# A nanobody against a gammaproteobacterial thioredoxin domain

The target was a thioredoxin domain-containing protein from Gammaproteobacteria.

Target sequence: MRMRFPVLTQFDFHHRLAETPGTALVLFTAPGCGACRRMRAALAALAPEHPEWRIFEVDAGQDLALTREFEVFHLPGLFLYRGGRYHAALEVASIPARVEAAVDALSAQPPEEAP

Starting nanobody, numbered sequentially along the chain: QVQLVESGGGLVQAGGSLRLSCAASGNISNFRLMGWYRQTPGSQRELVATIFRSPDYPAGNTNYVDSVKGRFTISGDNAKNTVYLQMSSLKPEDTAVYYCNLYQLSDTSPPKGDYWGQGTQVTVSS

Computed backbone of the complex, before any changes:
């Protein structure tokens, strides 16, 4: 069984993200989603090489309030937070190098407006 | 392309019970949340209960707002794309319009969408 990253809910999401310095990634998944498992695997491969990253999950099959807030319809959803604030959505293949490059590229740009 | 048909609202005495139902038809995703929200005049709709279904979870995972835990039970008939809310030990503060909601997810190409029913009034007299 593949381990999940720490799960956030509508009750702790905004507080936990606001208190997280540096780079945070938020992965929206649901049970039975193969694409979600592939993205989780890519992030798990990256995590040891980025100990400064914080990676969280939201269960889109349980927390509809967050899922609706971020307008997640296509799974998985992946979002970048920087310095406790929303930065960008990542639309990238679930390949570790591609995810890493996307994080680097987006981090170099100004934050996008949250959904 | 999705239609929601709600039923089961009405007037009930405090302590009583009601059962709401909502049937979905049309292009229904294998990955979906279905359930109820409720609304009183002057307030935003609040979640009451949802059930998530996917191919790996045909029985569904449930979620409830704290104020109804132990009193309301959401369940479903997967073959009919129908969910039920059994409401027990009803209180005057449960009085609201109850809206069926279907939120469709996709891990490939949509059907996507956030669909709402017309709403059904539940009134609990003291």
């Amino acid at each position: 069984m593949r381990m999940r990253f720490p799960v956030l809910t509508q009750f702790d999401f905004h507080h936990r993200l606001a208190e997280t310095p540096g780079t945070a990634l938020v992965l929206f998944t649901a049970p039975g989603c193969g694409a979600c498992r592939r993205m989780r695997a890519a992030l798990a491969a990256l995590a040891p090489e980025h100990p400064e990253w914080r990676i969280f999950e939201v269960d889109a099959g349980q927390d509809l309030a967050l899922t609706r807030e971020f307008e997640v319809f296509h799974l998985p959803g992946l979002f970048l937070y920087r310095g406790g604030r929303y930065h960008a959505a990542l639309e990238v293949a679930s390949i570790p190098a591609r995810v890493e490059a996307a994080v680097d590229a987006l981090s170099a740009q100004p934050p996008e407006e949250a959904p | 392309q999705v239609q929601l048909v709600e039923s089961g609202g009405g007037l009930v005495q405090a302590g009583g019970s009601l059962r709401l139902s909502c049937a979905a038809s049309g292009n229904i995703s294998n990955f979906r949340l279905m359930g109820w929200y409720r609304q009183t005049p002057g307030s935003q709709r609040e979640l009451v209960a949802t059930i998530f279904r996917s191919p790996d979870y045909p029985a569904g995972n449930t979620n409830y707002v704290d104020s109804v835990k132990g009193r309301f039970t959401i369940s479903g008939d997967n073959a009919k794309n129908t969910v039920y809310l059994q409401m027990s030990s009803l209180k005057p503060e449960d009085t609201a319009v109850y809206y069926c909601n279907l939120y469709q997810l996709s891990d490939t190409s949509p059907p996507k969408g956030d669909y709402w029913g017309q709403g059904t009034q539940v009134t609990v007299s003291s």

All structures and outcomes below are predictions from modelling, and none was measured experimentally.

## CDR3 near target C33

The first design carried D107E in CDR3, where the aspartate only grazed target C33, G34, A35, H74 and L75. The mutation was computed to be strongly favorable, and this design became the parent sequence. E107 packed against target C33 and A35, hydrogen-bonded to the backbone of G34 and A35, and made a backbone hydrogen bond to H74. The extra methylene probably let the carboxylate reach backbone NH groups at the start of a target helix.

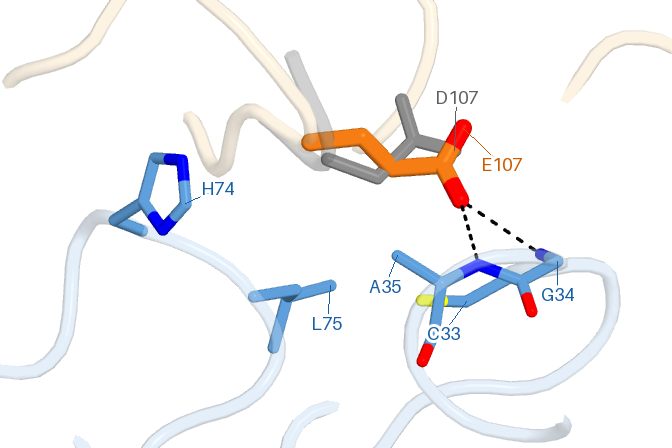
D107E beside target C33, G34, A35, H74 and L75, with the old side chain in gray, the new one in orange and the target in blue. Each close-up shows one of several predicted models, with close polar atoms joined by dashes; the text follows the consensus of the predictions, so the two can differ.

## CDR2 and the middle of CDR3

F52L/Y57N changed two aromatic residues in CDR2. F52 had rested against target A30, P31 and G61, and Y57 against P31. The pair was computed to be highly unfavorable. L52 kept only P31, and N57 made no lasting contact. Reduced packing around the proline may have outweighed a new salt bridge from binder D56 to target R37.

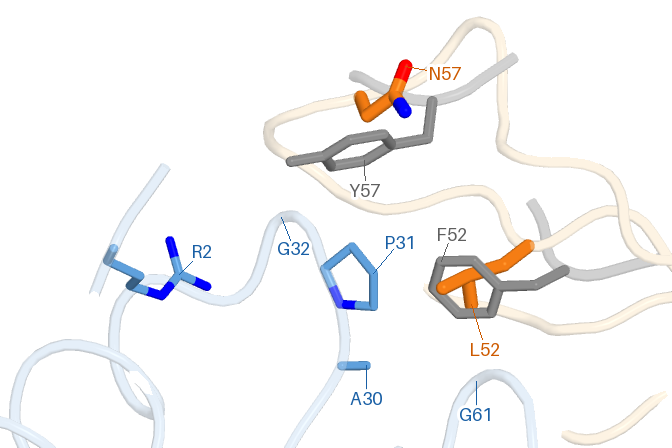
F52L/Y57N near target A30, P31, G32 and G61.

F52L/S54L combined the same replacement of F52 with a change at S54, which in the parent sequence lightly brushed target P31. The computed effect was very unfavorable. No reliable binding arrangement emerged, so contacts could not explain the result.

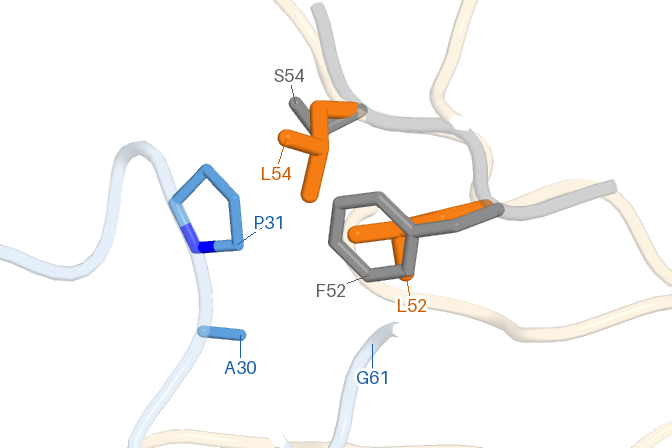
F52L/S54L with target A30, P31 and G61.

S106L altered a CDR3 serine whose backbone hydrogen-bonded to the backbone of target F73 and L75. It was computed to be unfavorable by a wide margin. Those bonds survived, but neighboring E107 lost its packing on target C33 and its bonds to G34 and A35. The bulkier side chain may have shifted the loop and displaced the glutamate.

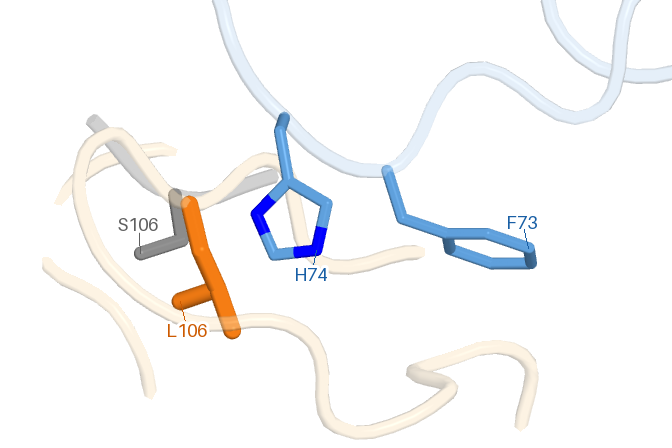
S106L next to target F73 and H74.

F52P/L105V replaced the ring lying on target A30, P31 and G61, along with a CDR3 leucine that touched target V72, F73 and L75. Together they were computed to be strongly unfavorable. P52 only skimmed target G61 and Q62, and V105 lost V72. Both sites gave up packing, so this design could not separate their effects.

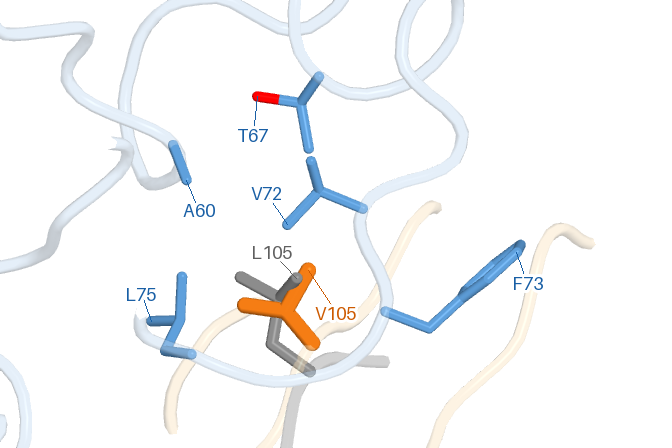
The L105V mutation of F52P/L105V, with target V72, F73 and L75.

Y57T, on its own, removed the tyrosine ring that lay against target P31. The change was computed to be roughly neutral, and the parent sequence was kept. T57 hardly reached the proline, suggesting that this contact contributed little.

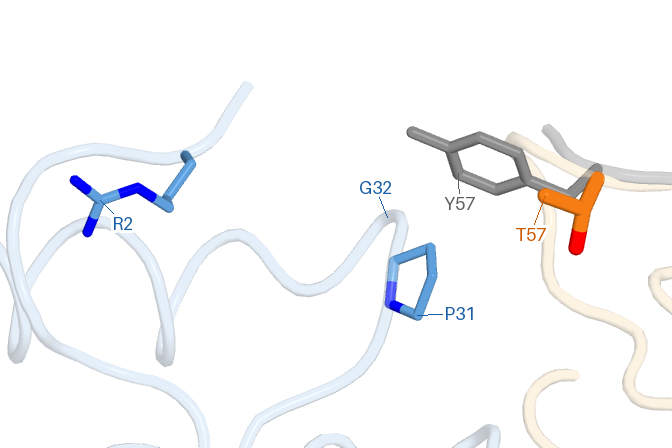
Y57T near target R2, P31 and G32.

Y103L/S106N changed two CDR3 residues. Y103 had packed against target L64, T67, R68 and F73 and hydrogen-bonded to the backbone of T67 and V72, while S106 paired with the target backbone at F73 and L75. The computed outcome was heavily unfavorable. The complex could not be modelled with confidence. Leucine lacks tyrosine's ring and hydroxyl, a plausible cost, but S106N may also have contributed.

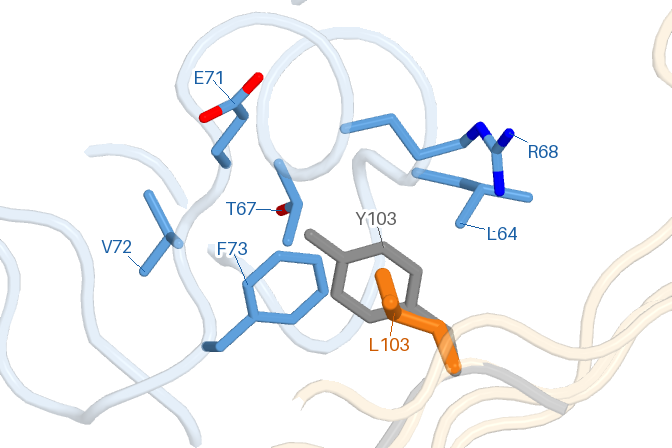
The Y103L mutation of Y103L/S106N, with target L64, T67, R68, V72 and F73.

## Around target R68 and P31

N101I/Y103R replaced the same tyrosine together with N101, a CDR3 residue that hydrogen-bonded to target R68. This design was computed to be very unfavorable. I101 made only marginal contact with target L64. R103 still packed on target L64, T67 and R68, but lost F73 and both hydrogen bonds, and set a positive charge near R68. Repulsion and lost polar contacts probably both mattered.

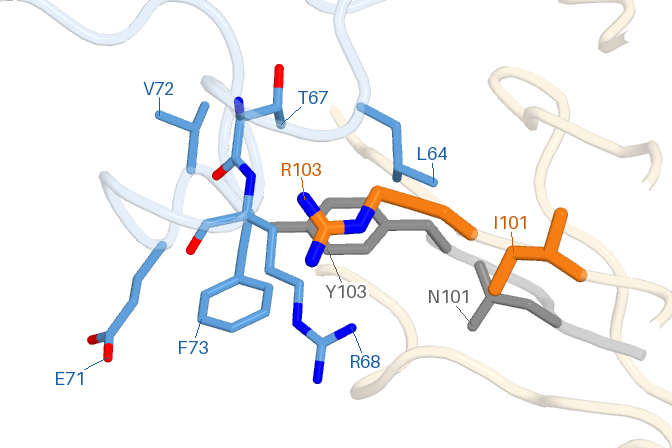
N101I/Y103R among target L64, T67, R68, V72 and F73.

F31S/F52L exchanged two phenylalanines: F31 in CDR1, which lay on target G32 and C33, and F52, on target A30, P31 and G61. Their joint effect was computed to be strongly unfavorable. S31 had no persistent contact, and L52 scarcely touched target A30 and P31. The smaller side chains probably left this loop poorly covered, though neither mutation was isolated.

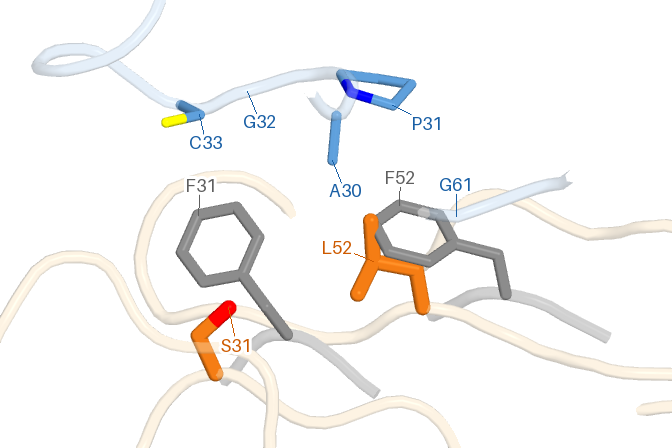
F31S/F52L with target A30, P31, G32, C33 and G61.

N101R was a single mutation of the asparagine bonded to target R68. It was computed to be unfavorable. R101 packed on target L64 but brought a like charge close to R68, which also lost its contacts with binder framework residues Y37 and W116. As with isoleucine, the position no longer seemed to offer R68 a hydrogen-bond acceptor.

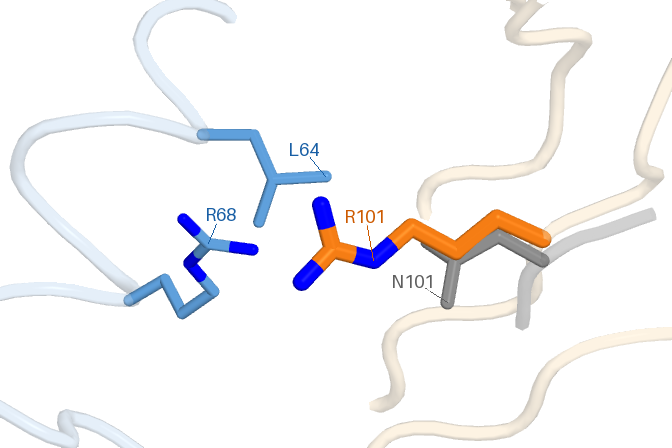
N101R beside target L64 and R68.

Y57N/D114Q changed the tyrosine on target P31 and a CDR3 aspartate that formed a salt bridge with target R68 and touched F73. The computed result was unfavorable. Q114 kept F73 but offered R68 only a neutral hydrogen bond, and N57 made no stable contact. Since Y57T had been tolerated, the lost charge was the likelier cause, although this was not tested alone.

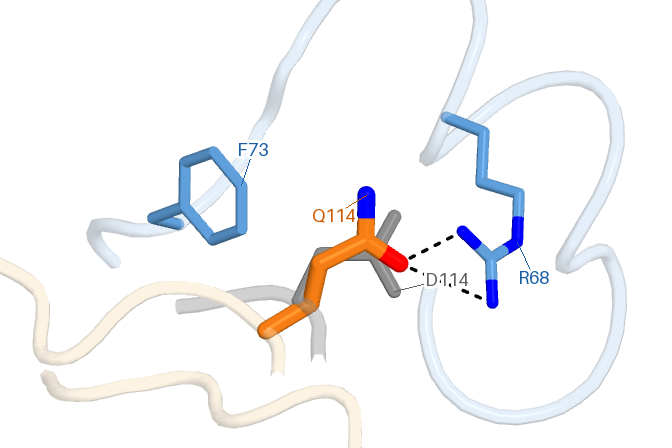
The D114Q mutation of Y57N/D114Q, with target R68 and F73.

K112V/D114W replaced that aspartate along with K112, which also leaned on target F73. The combination was computed to be highly unfavorable. Both new residues touched F73 and W114 packed on R68, but the salt bridge vanished, as did the hydrogen bonds to R68 from binder Y37 and N101. Nonpolar packing apparently could not replace this polar network.

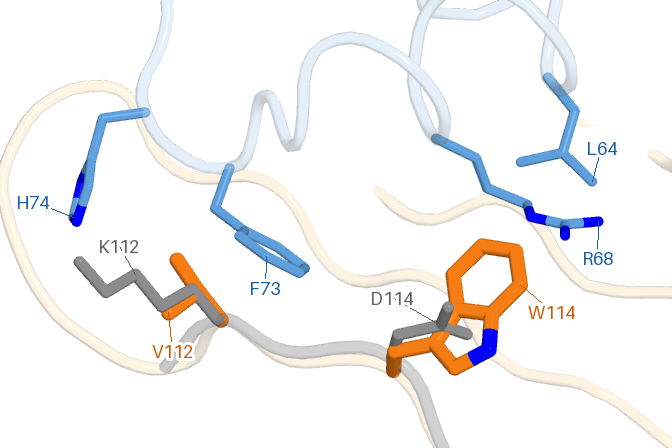
K112V/D114W near target L64, R68, F73 and H74.

## CDR3 along target V72 to L75

E107F replaced the glutamate that packed on target C33 and A35 and hydrogen-bonded to G34, A35 and H74. The computed effect was strongly unfavorable. F107 packed on target C33 and L75 but made none of those bonds, consistent with the helix end needing a polar partner.

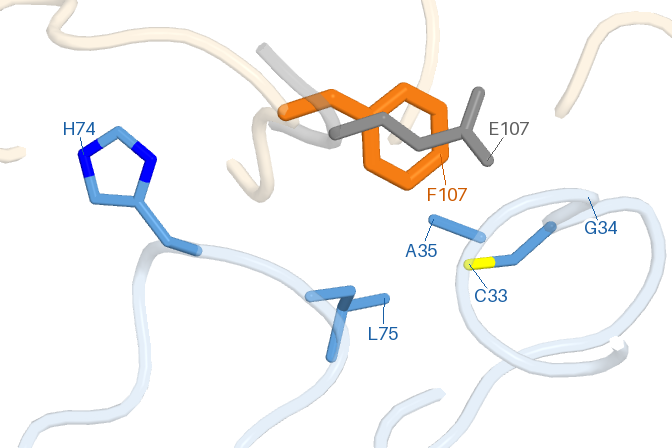
E107F with target C33, G34, A35, H74 and L75.

E107Q/T108Q changed the same glutamate and the adjacent threonine, which had only slight involvement in the parent sequence's interface after making a backbone hydrogen bond to target H74 in the starting design. The pair was computed to be unfavorable. Q107 merely brushed target C33, A35 and L75, and Q108 scarcely reached H74. Glutamine matches glutamate in length, so charge may matter as well as reach, though T108Q could share responsibility.

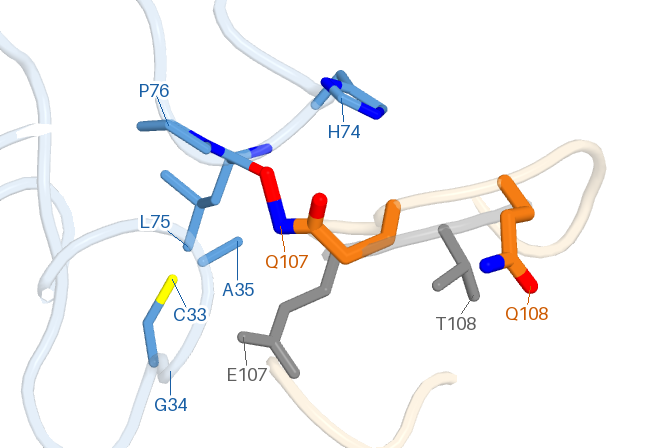
E107Q/T108Q near target C33, G34, A35, H74 and L75.

L105V, this time alone, shortened the leucine lying on target V72, F73 and L75. It was computed to be very unfavorable. V105 lost V72, and a new hydrogen bond from binder S106 to target H74 did not compensate. Valine was probably too short to fill this hydrophobic patch, which could by itself account for the earlier F52P/L105V result.

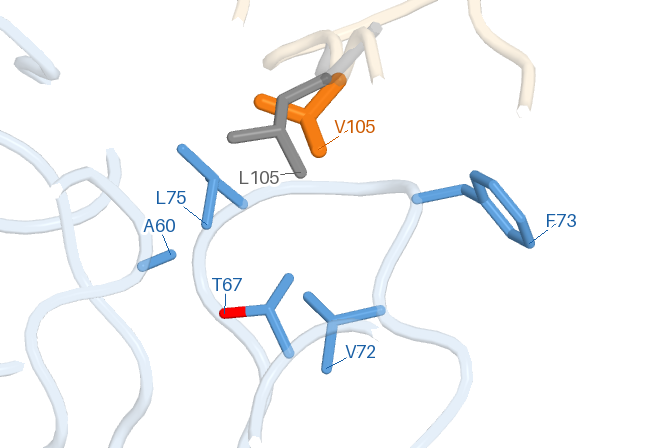
L105V among target A60, T67, V72, F73 and L75.

## CDR1 and CDR2 near target G61

F52W enlarged the ring that packed against target A30, P31 and G61. The mutation was computed to be strongly unfavorable. W52 kept all three contacts and added a hydrogen bond to the backbone of P31, so the contacts did not explain the outcome.

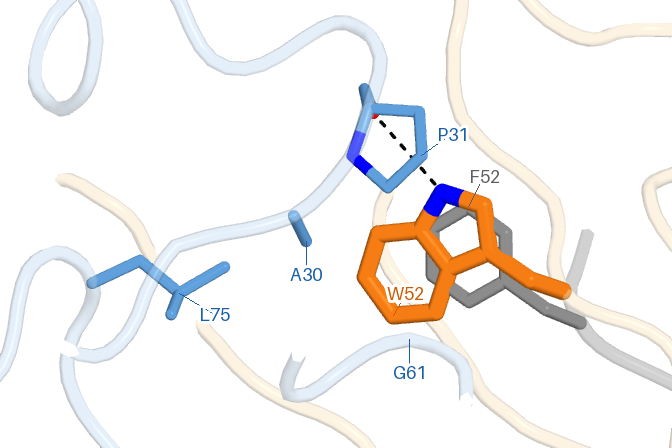
F52W with target A30, P31, G61 and L75.

L33V/P110S changed a CDR1 leucine that touched target G61 and L64, and a CDR3 proline with no regular target contact. This design was computed to be favorable and became the parent sequence. V33 kept both contacts, S110 stayed off the target, and binder L105 gained packing on target A60. That contact had also appeared in unfavorable designs, so the reason remained unclear, and neither mutation could be credited alone.

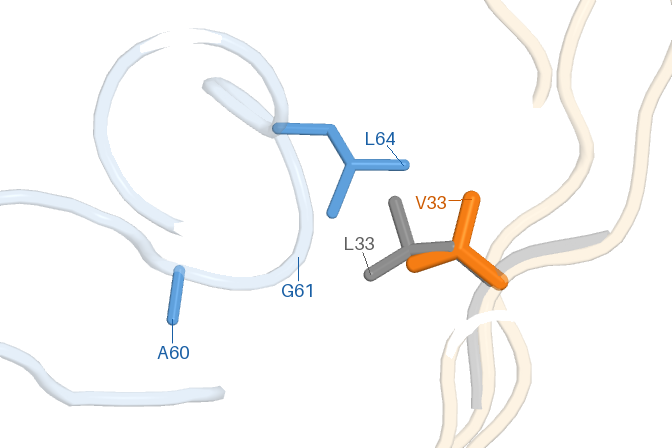
The L33V mutation of L33V/P110S, with target A60, G61 and L64.

## What the target wants from a binder

The best design carried L33V/D107E/P110S. It was computed to be far more favorable than the start, with a confidently modelled interface.

Final sequence: QVQLVESGGGLVQAGGSLRLSCAASGNISNFRVMGWYRQTPGSQRELVATIFRSPDYPAGNTNYVDSVKGRFTISGDNAKNTVYLQMSSLKPEDTAVYYCNLYQLSETSSPKGDYWGQGTQVTVSS

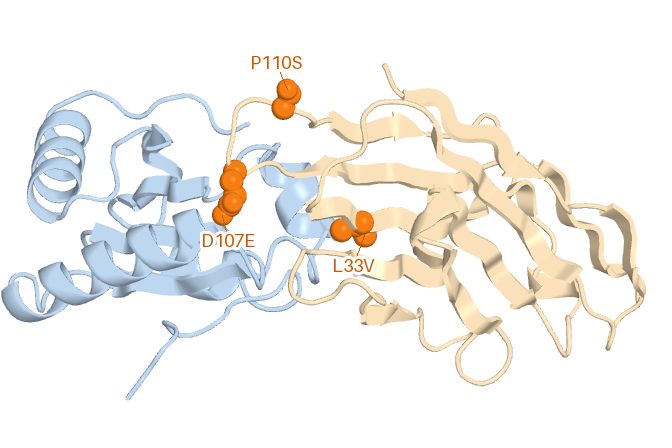
The whole final complex, with the target in pale blue, the binder in pale orange and the side chains that differ from the start as orange spheres.

The predictions favor an interface carried mainly by CDR3. Position 107 suits glutamate, which is long and charged enough to engage the backbone of target G34 and A35. Position 106 suits a small residue such as serine, and position 105 a leucine that spans target V72, F73 and L75. Y103 supplies both packing and hydrogen bonds, although it was never changed alone. Target R68 is best met by an acidic D114 and hydrogen-bonding partners at N101 and Y37.

Around target P31, the predictions favor keeping binder F31 and F52, since every design that altered either fared much worse. Position 57 tolerates threonine, and V33 with S110 is favored as a pair. They argue against positive charge near target R68, against trading polar bonds for hydrophobic bulk at binder positions 107 and 114, and against enlarging S106 or F52.